Mutations in a nanobody designed against FliT

The target was the flagellar protein FliT from Pseudogulbenkiania.

Target sequence: MDEDVGLSSQVMKLAHITEAMLAAASNAEWERFTELDIERDAHYRQVILEVDAPALANSPELREVLDTVVTQSREIESLLIERCAELQYSLSLTNRQQKLQKIYR

Starting nanobody sequence: QVQLVESGGGLVQAGGSLRLSCAASGITVSSSSMGWYRQAPGKERELVAGILPGNGVTYYADSVKGRFTISRDNAKNTVYLQMNSLKPEDTAVYYCAAWSYSPPNAEYWGQGTQVTVSS

In silico complex, binder last:
């Protein structure tokens, strides 16, 4: 199914869903944000399995897309911190952001 | 009902150029991830070029970088693939694909257009 298109397709899907999550967070659409985060986790795991230093060294285009994912994930983190302060609850979403930081490395 | 309709394929001499078009209906190109894939006989389908919604971040396979350009025209709801300096190894069926995370979350494919590059 989605496994027959390769790493570059998985990275582009990850980038798209990250952008959609940023838009959802920016618009306070939190149920939508949660649905996207679940789906992003699946793409994130596929990218971790296949991305390594030789793959990144051989594809500057792939690295640029992943750089965008990291930047948008940091923007998402800032929005989550702001929202959690409004809700006056312990932050439960910090671990999702750490998953993306591991893939960038 | 979503449709992606490719056009612009054909037979071309090596070194030549073609522009493929993908006219979309039922989805909005500016809010979807759009990509061009190709499949040569006996080979797996590969992503050739992709463009994200919004700011339009692009991706190109190493084999086409510098020769192919993906673009979109939001007013016409159409995505293009400009293919320059064509080589016989670019011969394939080219497919337009769209991925959307606006409900319903779905992936759509066109029927494909044949590109044949002769030496």
């Amino acid at each position: 199914m989605d496994e027959d298109v390769g790493l570059s397709s998985q990275v582009m899907k990850l980038a798209h869903i990250t952008e959609a999550m940023l838009a959802a967070a920016s618009n306070a659409e939190w149920e939508r944000f949660t649905e996207l985060d679940i789906e992003r986790d699946a793409h994130y795991r596929q990218v971790i399995l296949e991305v390594d230093a030789p793959a990144l060294a051989n594809s500057p285009e792939l690295r640029e897309v992943l750089d965008t994912v990291v930047t948008q994930s940091r923007e998402i983190e800032s929005l989550l911190i702001e929202r959690c302060a409004e809700l006056q609850y312990s932050l439960s979403l910090t671990n999702r952001q750490q998953k993306l930081q591991k893939i960038y490395r | 009902q979503v449709q992606l309709v490719e056009s612009g394929g054909g037979l071309v001499q090596a070194g030549g150029s073609l522009r493929l078009s993908c006219a979309a209906s039922g989805i909005t190109v500016s809010s979807s991830s759009m990509g061009w894939y190709r499949q040569a006989p006996g080979k797996e389908r590969e992503l050739v070029a992709g463009i994200l919604p919004g700011n339009g971040v692009t991706y190109y396979a190493d084999s086409v970088k510098g020769r192919f350009t993906i673009s979109r025209d939001n007013a016409k709801n159409t995505v293009y693939l400009q293919m320059n300096s064509l080589k016989p190894e670019d011969t394939a069926v080219y497919y337009c694909a769209a991925w959307s995370y606006s409900p319903p979350n779905a992936e759509y494919w066109g029927q494909g257009t044949q590109v044949t590059v002769s030496s």

Nothing was measured experimentally; all structures and effects on binding were computational predictions.

The first round combined p.Gly50Arg in the nanobody's CDR2 loop with p.Ser102Thr in CDR3. Gly50 had only grazed target Met12, and Ser102 target Arg32. The pair was predicted to weaken binding, so the starting design remained the template, the best design so far and the basis for the next round. The variant could not be placed reliably on FliT. A long, charged arginine may have lacked room where glycine had been.

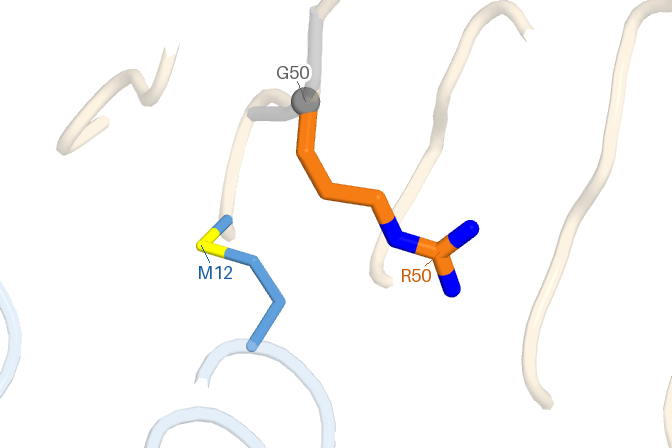
Close-up of p.Gly50Arg laid onto the template's pose near target Met12, with the old side chain gray, the new one orange and target residues blue. In every panel, a dashed line is a polar contact in that particular model; some don't hold up in repeat predictions, and the text doesn't count them.

Round two made two CDR2 mutations, p.Gly54Ile and p.Tyr59Asn. Gly54 had scarcely reached target Glu19, whereas Tyr59 had lain against target Ser8, Met12, Glu61 and Val65. This variant was predicted to bind more weakly and was dropped. Its position was uncertain, but losing a broad aromatic surface was a plausible cost.

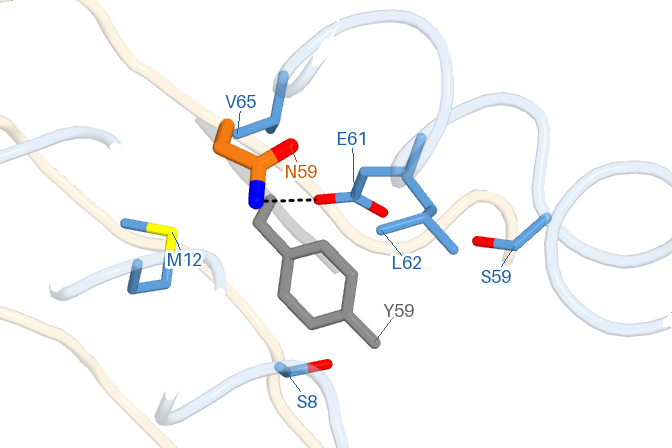
Mutation p.Tyr59Asn near target Ser8, Met12, Glu61 and Val65.

In round three, CDR3 received p.Tyr101Asn and p.Glu107Lys. Tyr101 had touched target His16, Ile17 and Glu39, with hydrogen bonds to His43 and, through the backbone, Arg32. Glu107 had formed a salt bridge with target Lys13. Together the mutations were predicted to weaken binding, and neither was kept. No dependable complex emerged. Setting lysine opposite lysine and removing a well-connected ring could each have contributed.

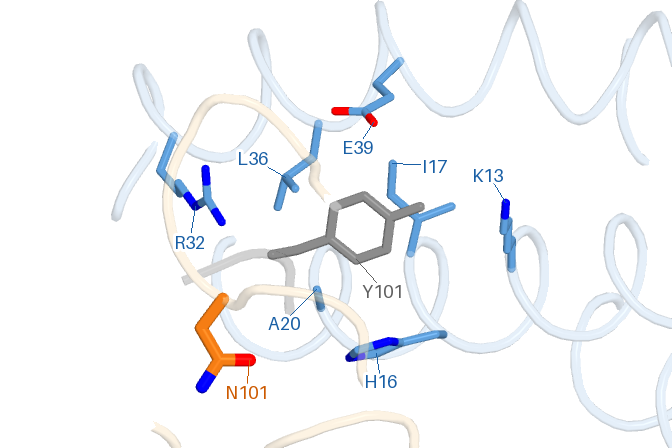
Mutation p.Tyr101Asn laid onto the template's pose, near target His16, Ile17, Arg32 and Glu39.

Round four tested p.Thr58Ser alone, at a CDR2 position that had brushed target Glu61 and Val65. The serine variant was predicted to bind more weakly, and the template stood. No reliable pose was found, and the faint original contacts did not explain why one methyl group mattered.

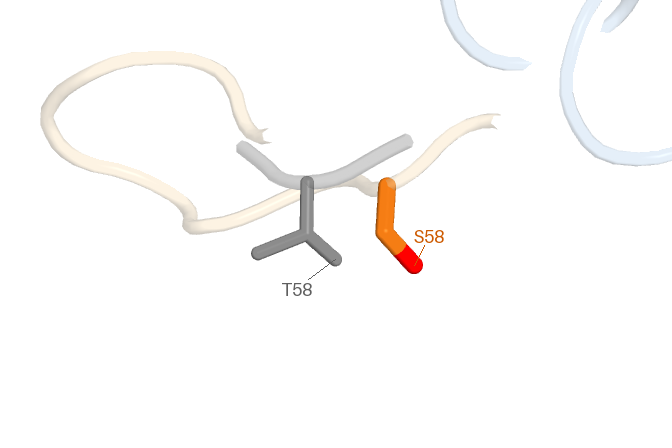
Mutation p.Thr58Ser, with no target residue close enough to be drawn.

Round five introduced p.Pro53Ala in CDR2, where the proline had rested against target His16. The mutation was predicted to strengthen binding and entered the template. Binder Ala53 and Gly54 both gained backbone hydrogen bonds to target Glu19. Target His16 acquired a hydrogen bond from binder Ser33 and packing from Trp99, although binder Tyr101 lost its contacts with target Ile17 and His43. Proline has no amide hydrogen and restricts the backbone, so replacing it probably let the loop offer its amides to the glutamate.

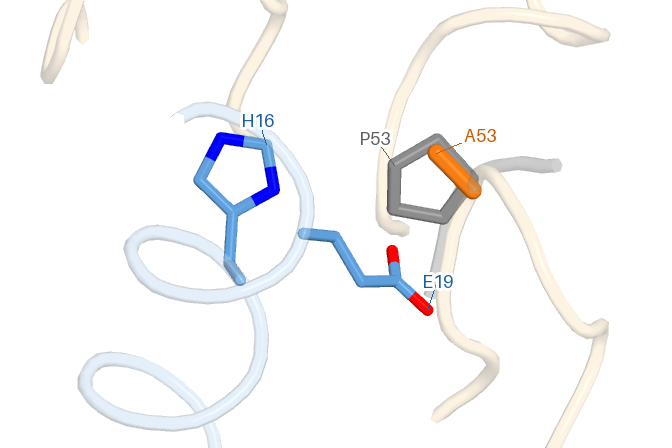
Mutation p.Pro53Ala near target His16 and Glu19.

Round six paired p.Asn55Ser in CDR2 with p.Ser102Asp in CDR3. Asn55 had made a backbone hydrogen bond to target Glu19, and Ser102 had lain at the fringe of target Arg32. The variant was predicted to bind more tightly and became the template. Ser55 kept the backbone bond and added a side-chain hydrogen bond to Glu19, while binder Trp99 gained packing against target Met12. Asp102 still hardly reached Arg32, despite their opposite charges. The serine hydroxyl was thus the likelier contributor, though neither mutation was tested alone.

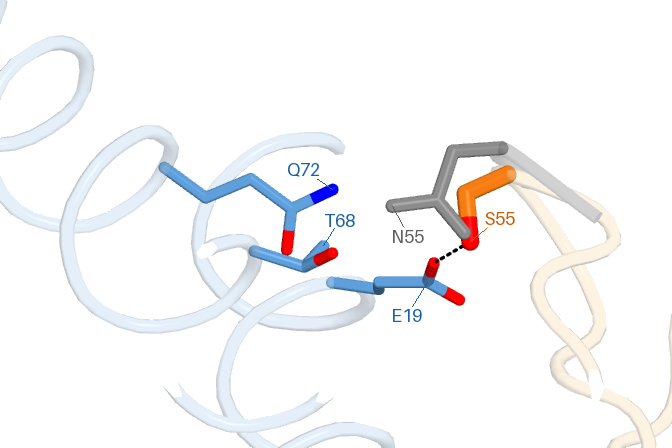
Mutation p.Asn55Ser near target Glu19, Thr68 and Gln72.

In round seven, p.Pro104Val replaced a CDR3 proline that had only skimmed target Arg32, Glu35 and Leu36. It was predicted to weaken binding greatly and was discarded. The variant had no trustworthy pose. With so little direct contact to lose, the proline may have mattered by holding the loop in shape.

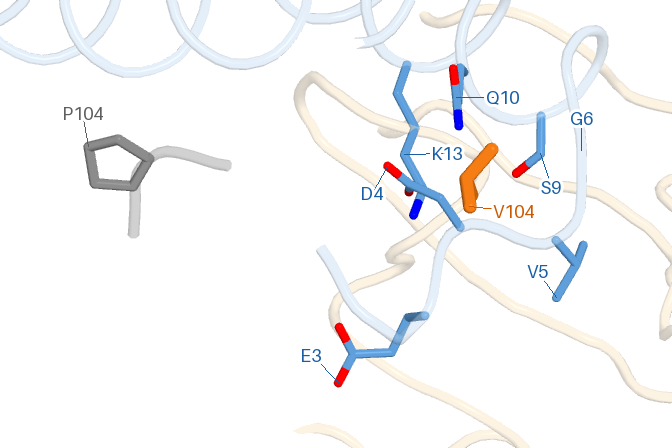
Mutation p.Pro104Val laid onto the template's pose, with target residues including Val5, Ser9, Gln10 and Lys13.

Round eight exchanged two tyrosines through p.Tyr59Glu and p.Tyr101Arg. In the template, Tyr59 covered target Ser8, Met12, Glu61 and Leu62. Tyr101 lay against target His16, Glu19 and Ala20, with a hydrogen bond to Glu19 and a backbone bond to Arg32. The variant was predicted to bind far more weakly and was set aside. Its contacts could not be established, but Glu59 may have been repelled by target Glu61, and both new charges may have suited these packed sites poorly.

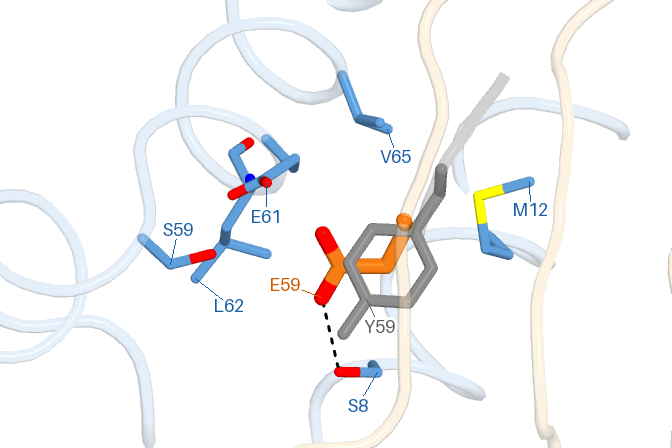
Mutation p.Tyr59Glu near target Ser8, Met12, Glu61 and Leu62.

Round nine placed leucines in CDR2 and CDR3 with p.Gly54Leu and p.Tyr101Leu. Gly54 had offered target Glu19 only a backbone hydrogen bond. Tyr101 had covered target His16, Glu19 and Ala20 while bonding to Glu19 and Arg32. The pair was predicted to strengthen binding, and both mutations joined the template. Leu54 retained the backbone bond and added packing against Glu19. Leu101 gave up the hydrogen bond to Glu19 but preserved the packing and the backbone bond to Arg32.

Further along CDR3, Pro103 settled against target Arg32, and binder Asn105 left target Glu39 to bond with Arg32 and touch Leu36. Binder Trp99 lost its contact with target Met12. Added nonpolar contact and a reseated CDR3 probably outweighed the losses, but the credit could not be divided between the leucines.

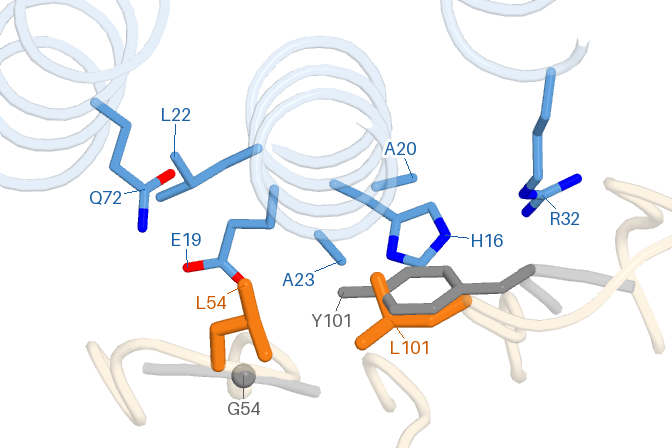
Mutations p.Tyr101Leu and p.Gly54Leu near target His16, Glu19, Ala20 and Arg32.

Round ten combined p.Ser33Asn in CDR1 with p.Asp102Pro in CDR3. Ser33 had both touched and hydrogen-bonded to target His16, while Asp102 had made marginal contact with target Arg32. Predicted to bind much more weakly, the variant was not retained. Asn33 kept both interactions with His16, Pro102 made no lasting contact, and binder Asn105 gained packing against Arg32. In the framework, however, Tyr37 lost its hold on target Ser9, and Leu47 its contact with target Ser8. A larger residue at position 33 or a stiffer CDR3 may have tilted the nanobody.

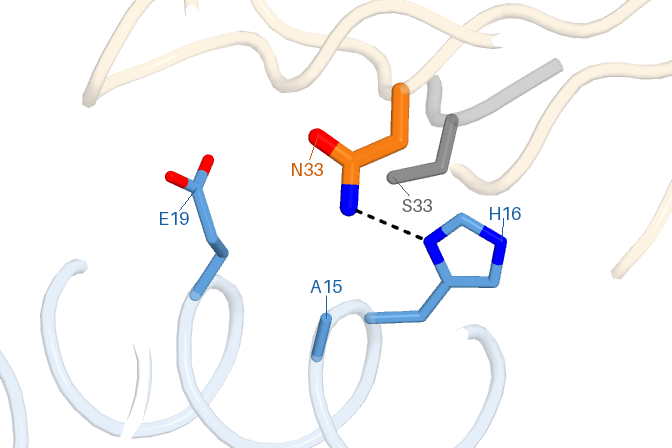
Mutation p.Ser33Asn near target Ala15, His16 and Glu19.

Round eleven altered CDR2 with p.Leu52Met and p.Leu54His. Leu52 had nestled among target Met12, Ala15, His16 and Glu19, and Leu54 had packed against Glu19 while bonding to it through the backbone. These mutations were predicted to weaken binding sharply, leaving the template unchanged. Met52 reached the same partners, but His54 kept only the backbone bond. Binder Leu47, Leu101 and Pro103 lost packing against target Ser9, Glu19 and Arg32, respectively. New contacts from binder Trp99 to target Met12 and from binder Asn105 to target Glu39 apparently did not compensate.

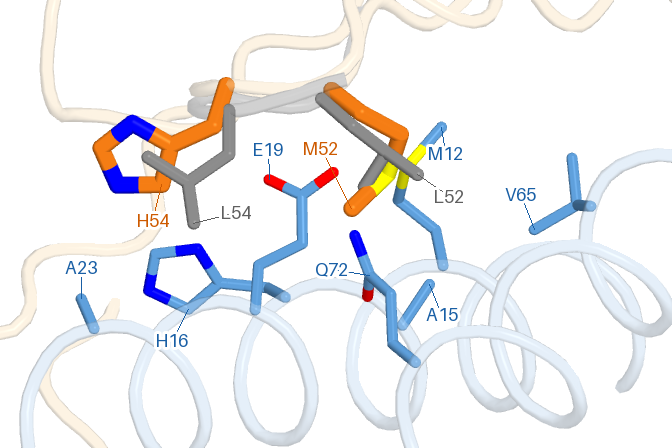
Mutations p.Leu52Met and p.Leu54His near target Met12, Ala15, His16 and Glu19.

In round twelve, p.Leu54Gln and p.Ser55Asp changed neighbouring residues that had held target Glu19 through backbone bonds, leucine packing and the serine hydroxyl. The resulting nanobody was predicted to bind far more weakly and was dropped. Its placement was unresolved. Aspartate plausibly brought a repelling charge into the loop that cradled the glutamate, although the glutamine may have shared responsibility.

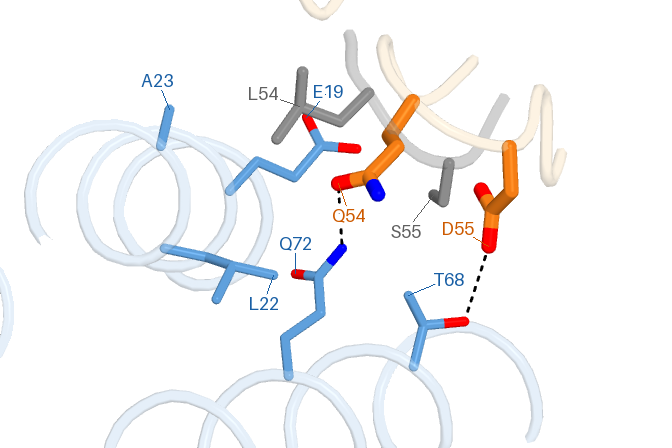
Mutations p.Leu54Gln and p.Ser55Asp near target Glu19, Leu22, Ala23, Thr68 and Gln72.

Round thirteen isolated p.Leu54His, again replacing the leucine that lay against target Glu19. On its own it was predicted to weaken binding, so leucine stayed. His54 kept both the packing and the backbone bond. Yet binder Leu101 lost contact with Glu19, and target Arg32 lost the packing of binder Pro103 and the hydrogen bond from Asn105. Binder Trp99 and Pro104 gained contacts with target Met12 and Leu36, respectively. The cost seemed to arise indirectly, in the seating of CDR3. The larger loss in round eleven suggested that Met52 had carried a penalty of its own.

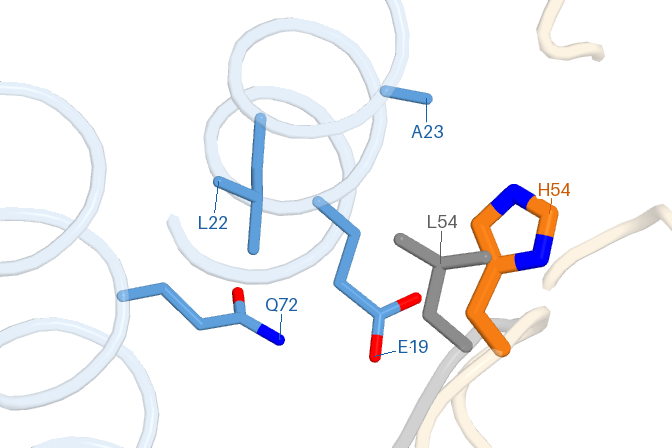
Mutation p.Leu54His near target Glu19, Leu22, Ala23 and Gln72.

Round fourteen made the single mutation p.Tyr59Lys, removing the ring that had spanned target Ser8, Met12, Glu61 and Leu62. The lysine variant was predicted to bind more weakly and was not adopted. Lys59 hydrogen-bonded to target Ser8 and lay along Met12, Glu61, Leu62 and Val65, while binder Tyr60 gained a backbone bond to Glu61. These contacts did not explain the loss. Perhaps a rigid ring covered this partly nonpolar patch better than a flexible, charged chain.

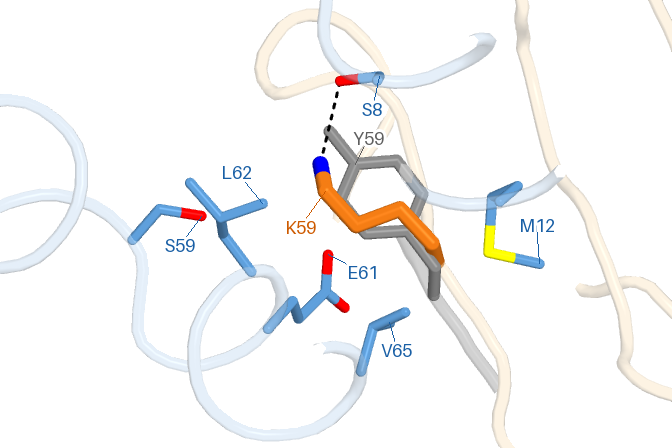
Mutation p.Tyr59Lys near target Ser8, Met12, Glu61, Leu62 and Val65.

Round fifteen joined p.Ser33Asn to p.Tyr59Lys, changing both the serine bonded to target His16 and the tyrosine beside target Met12 and Glu61. This combination was predicted to weaken binding severely, and the template was kept. No credible pose resulted. Because the lysine alone had cost less, Asn33 appeared to add to the penalty, perhaps by crowding His16.

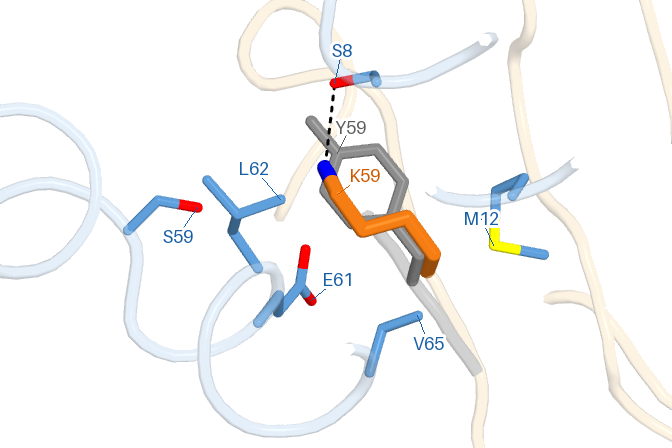
Mutation p.Tyr59Lys in the double variant, near target Ser8, Met12, Glu61 and Leu62.

Round sixteen tested p.Ser55His, where serine had bonded to target Glu19 through both backbone and side chain. With histidine, the nanobody was predicted to bind much more weakly, so serine remained. His55 preserved the backbone bond and touched target Thr68, but the side-chain bond disappeared. A small hydroxyl probably fitted the glutamate in a way that the bulky ring could not.

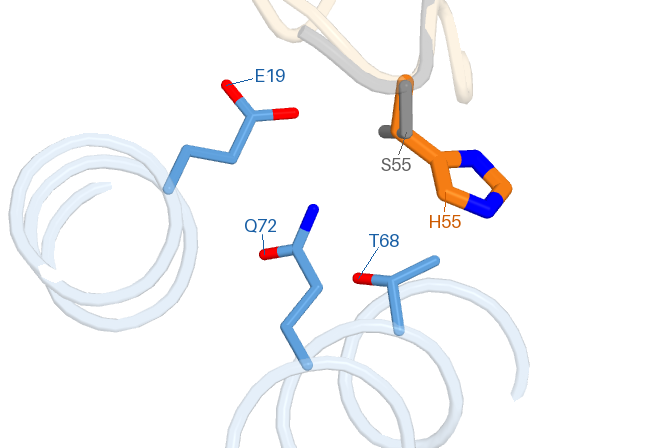
Mutation p.Ser55His near target Glu19, Thr68 and Gln72.

Round seventeen brought together p.Leu52Tyr in CDR2 and p.Trp99His in CDR3. Leu52 had contacted target Met12, Ala15, His16 and Glu19. Trp99 had leaned on target Lys13 and His16, with a backbone bond to the latter. The pair was predicted to weaken binding greatly and was rejected. The complex could not be modelled with confidence. Tyrosine may have overfilled one site while histidine underfilled the other.

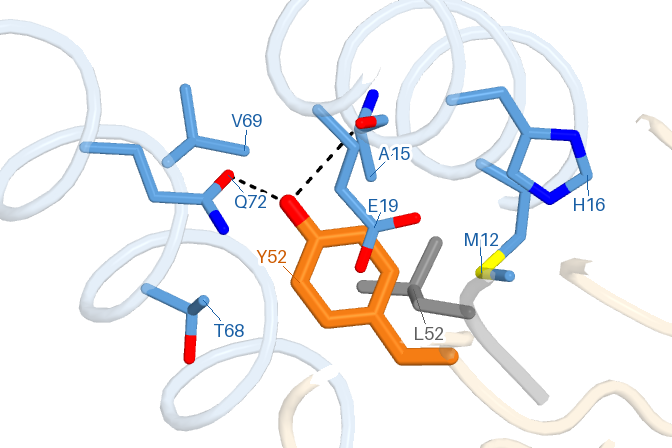
Mutation p.Leu52Tyr near target Met12, Ala15, His16 and Glu19.

Round eighteen combined p.Ser33Asp with p.Thr58Ser. Ser33 had packed against and bonded to target His16, and Thr58 had just reached target Glu61 and Val65. The variant was predicted to bind more weakly and did not replace the template. Asp33 maintained the His16 interactions but put a negative charge near target Glu19, and Ser58 had no stable contact. Binder Leu54 and Asn105 reached target Leu22 and Ala20, respectively, while framework Tyr37 and Leu47 let go of target Ser9. Repulsion may have shifted the nanobody, though p.Thr58Ser had also been unfavorable alone in the starting design.

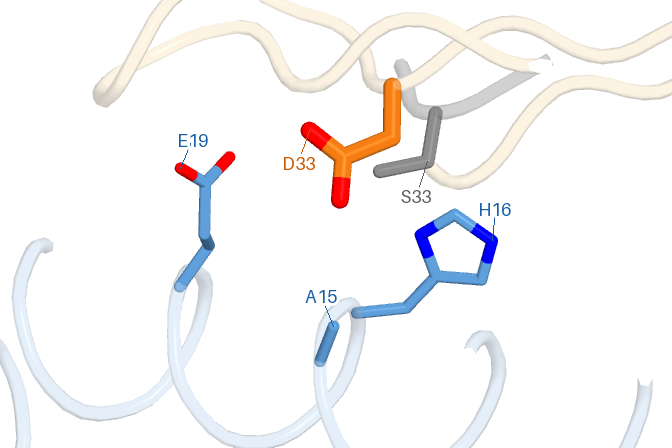
Mutation p.Ser33Asp near target Ala15, His16 and Glu19.

The best design overall was the template from round nine, carrying p.Pro53Ala, p.Gly54Leu, p.Asn55Ser, p.Tyr101Leu and p.Ser102Asp. It was predicted to bind far more tightly than the starting nanobody, with a confidently modelled interface.

Final nanobody sequence: QVQLVESGGGLVQAGGSLRLSCAASGITVSSSSMGWYRQAPGKERELVAGILALSGVTYYADSVKGRFTISRDNAKNTVYLQMNSLKPEDTAVYYCAAWSLDPPNAEYWGQGTQVTVSS

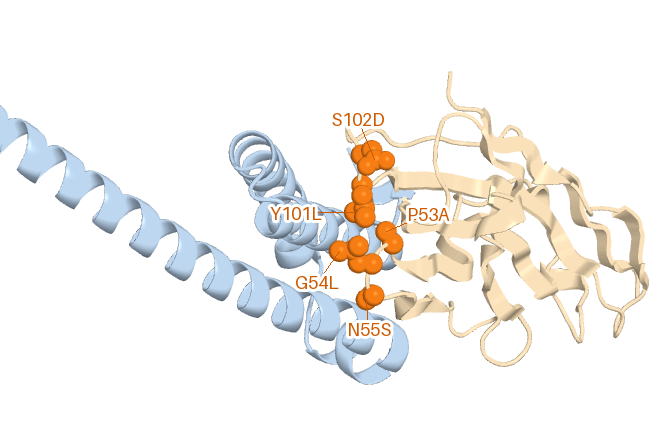
The whole final complex, with the target pale blue, the binder pale orange and the side chains that differ from the start as orange spheres.

The predictions favored a binder that gripped the FliT helix bearing Met12, His16 and Glu19. Target Glu19 was best served by backbone bonds from binder positions 53 to 55, with alanine at 53, leucine at 54 and a small hydroxyl at 55. Around target His16, the preferred binder residues were a compact Ser33, aliphatic Leu52 and Leu101, and a broad Trp99. On the flanks, the binder's aromatic Tyr59 covered target Met12 and Leu62, its Tyr37 and Leu47 held target Ser9, and its Pro103 and Asn105 engaged target Arg32. Binder Lys65 and Glu107 supplied charges complementary to target Glu61 and Lys13.

The predictions disfavored histidine at binder positions 54 and 55, replacement of Tyr59, and changes to Thr58 or Pro104, despite their sparse contacts. Acidic side chains near target Glu19, larger residues at binder position 33, and methionine or tyrosine at 52 also fared poorly, though that evidence came only from paired mutations.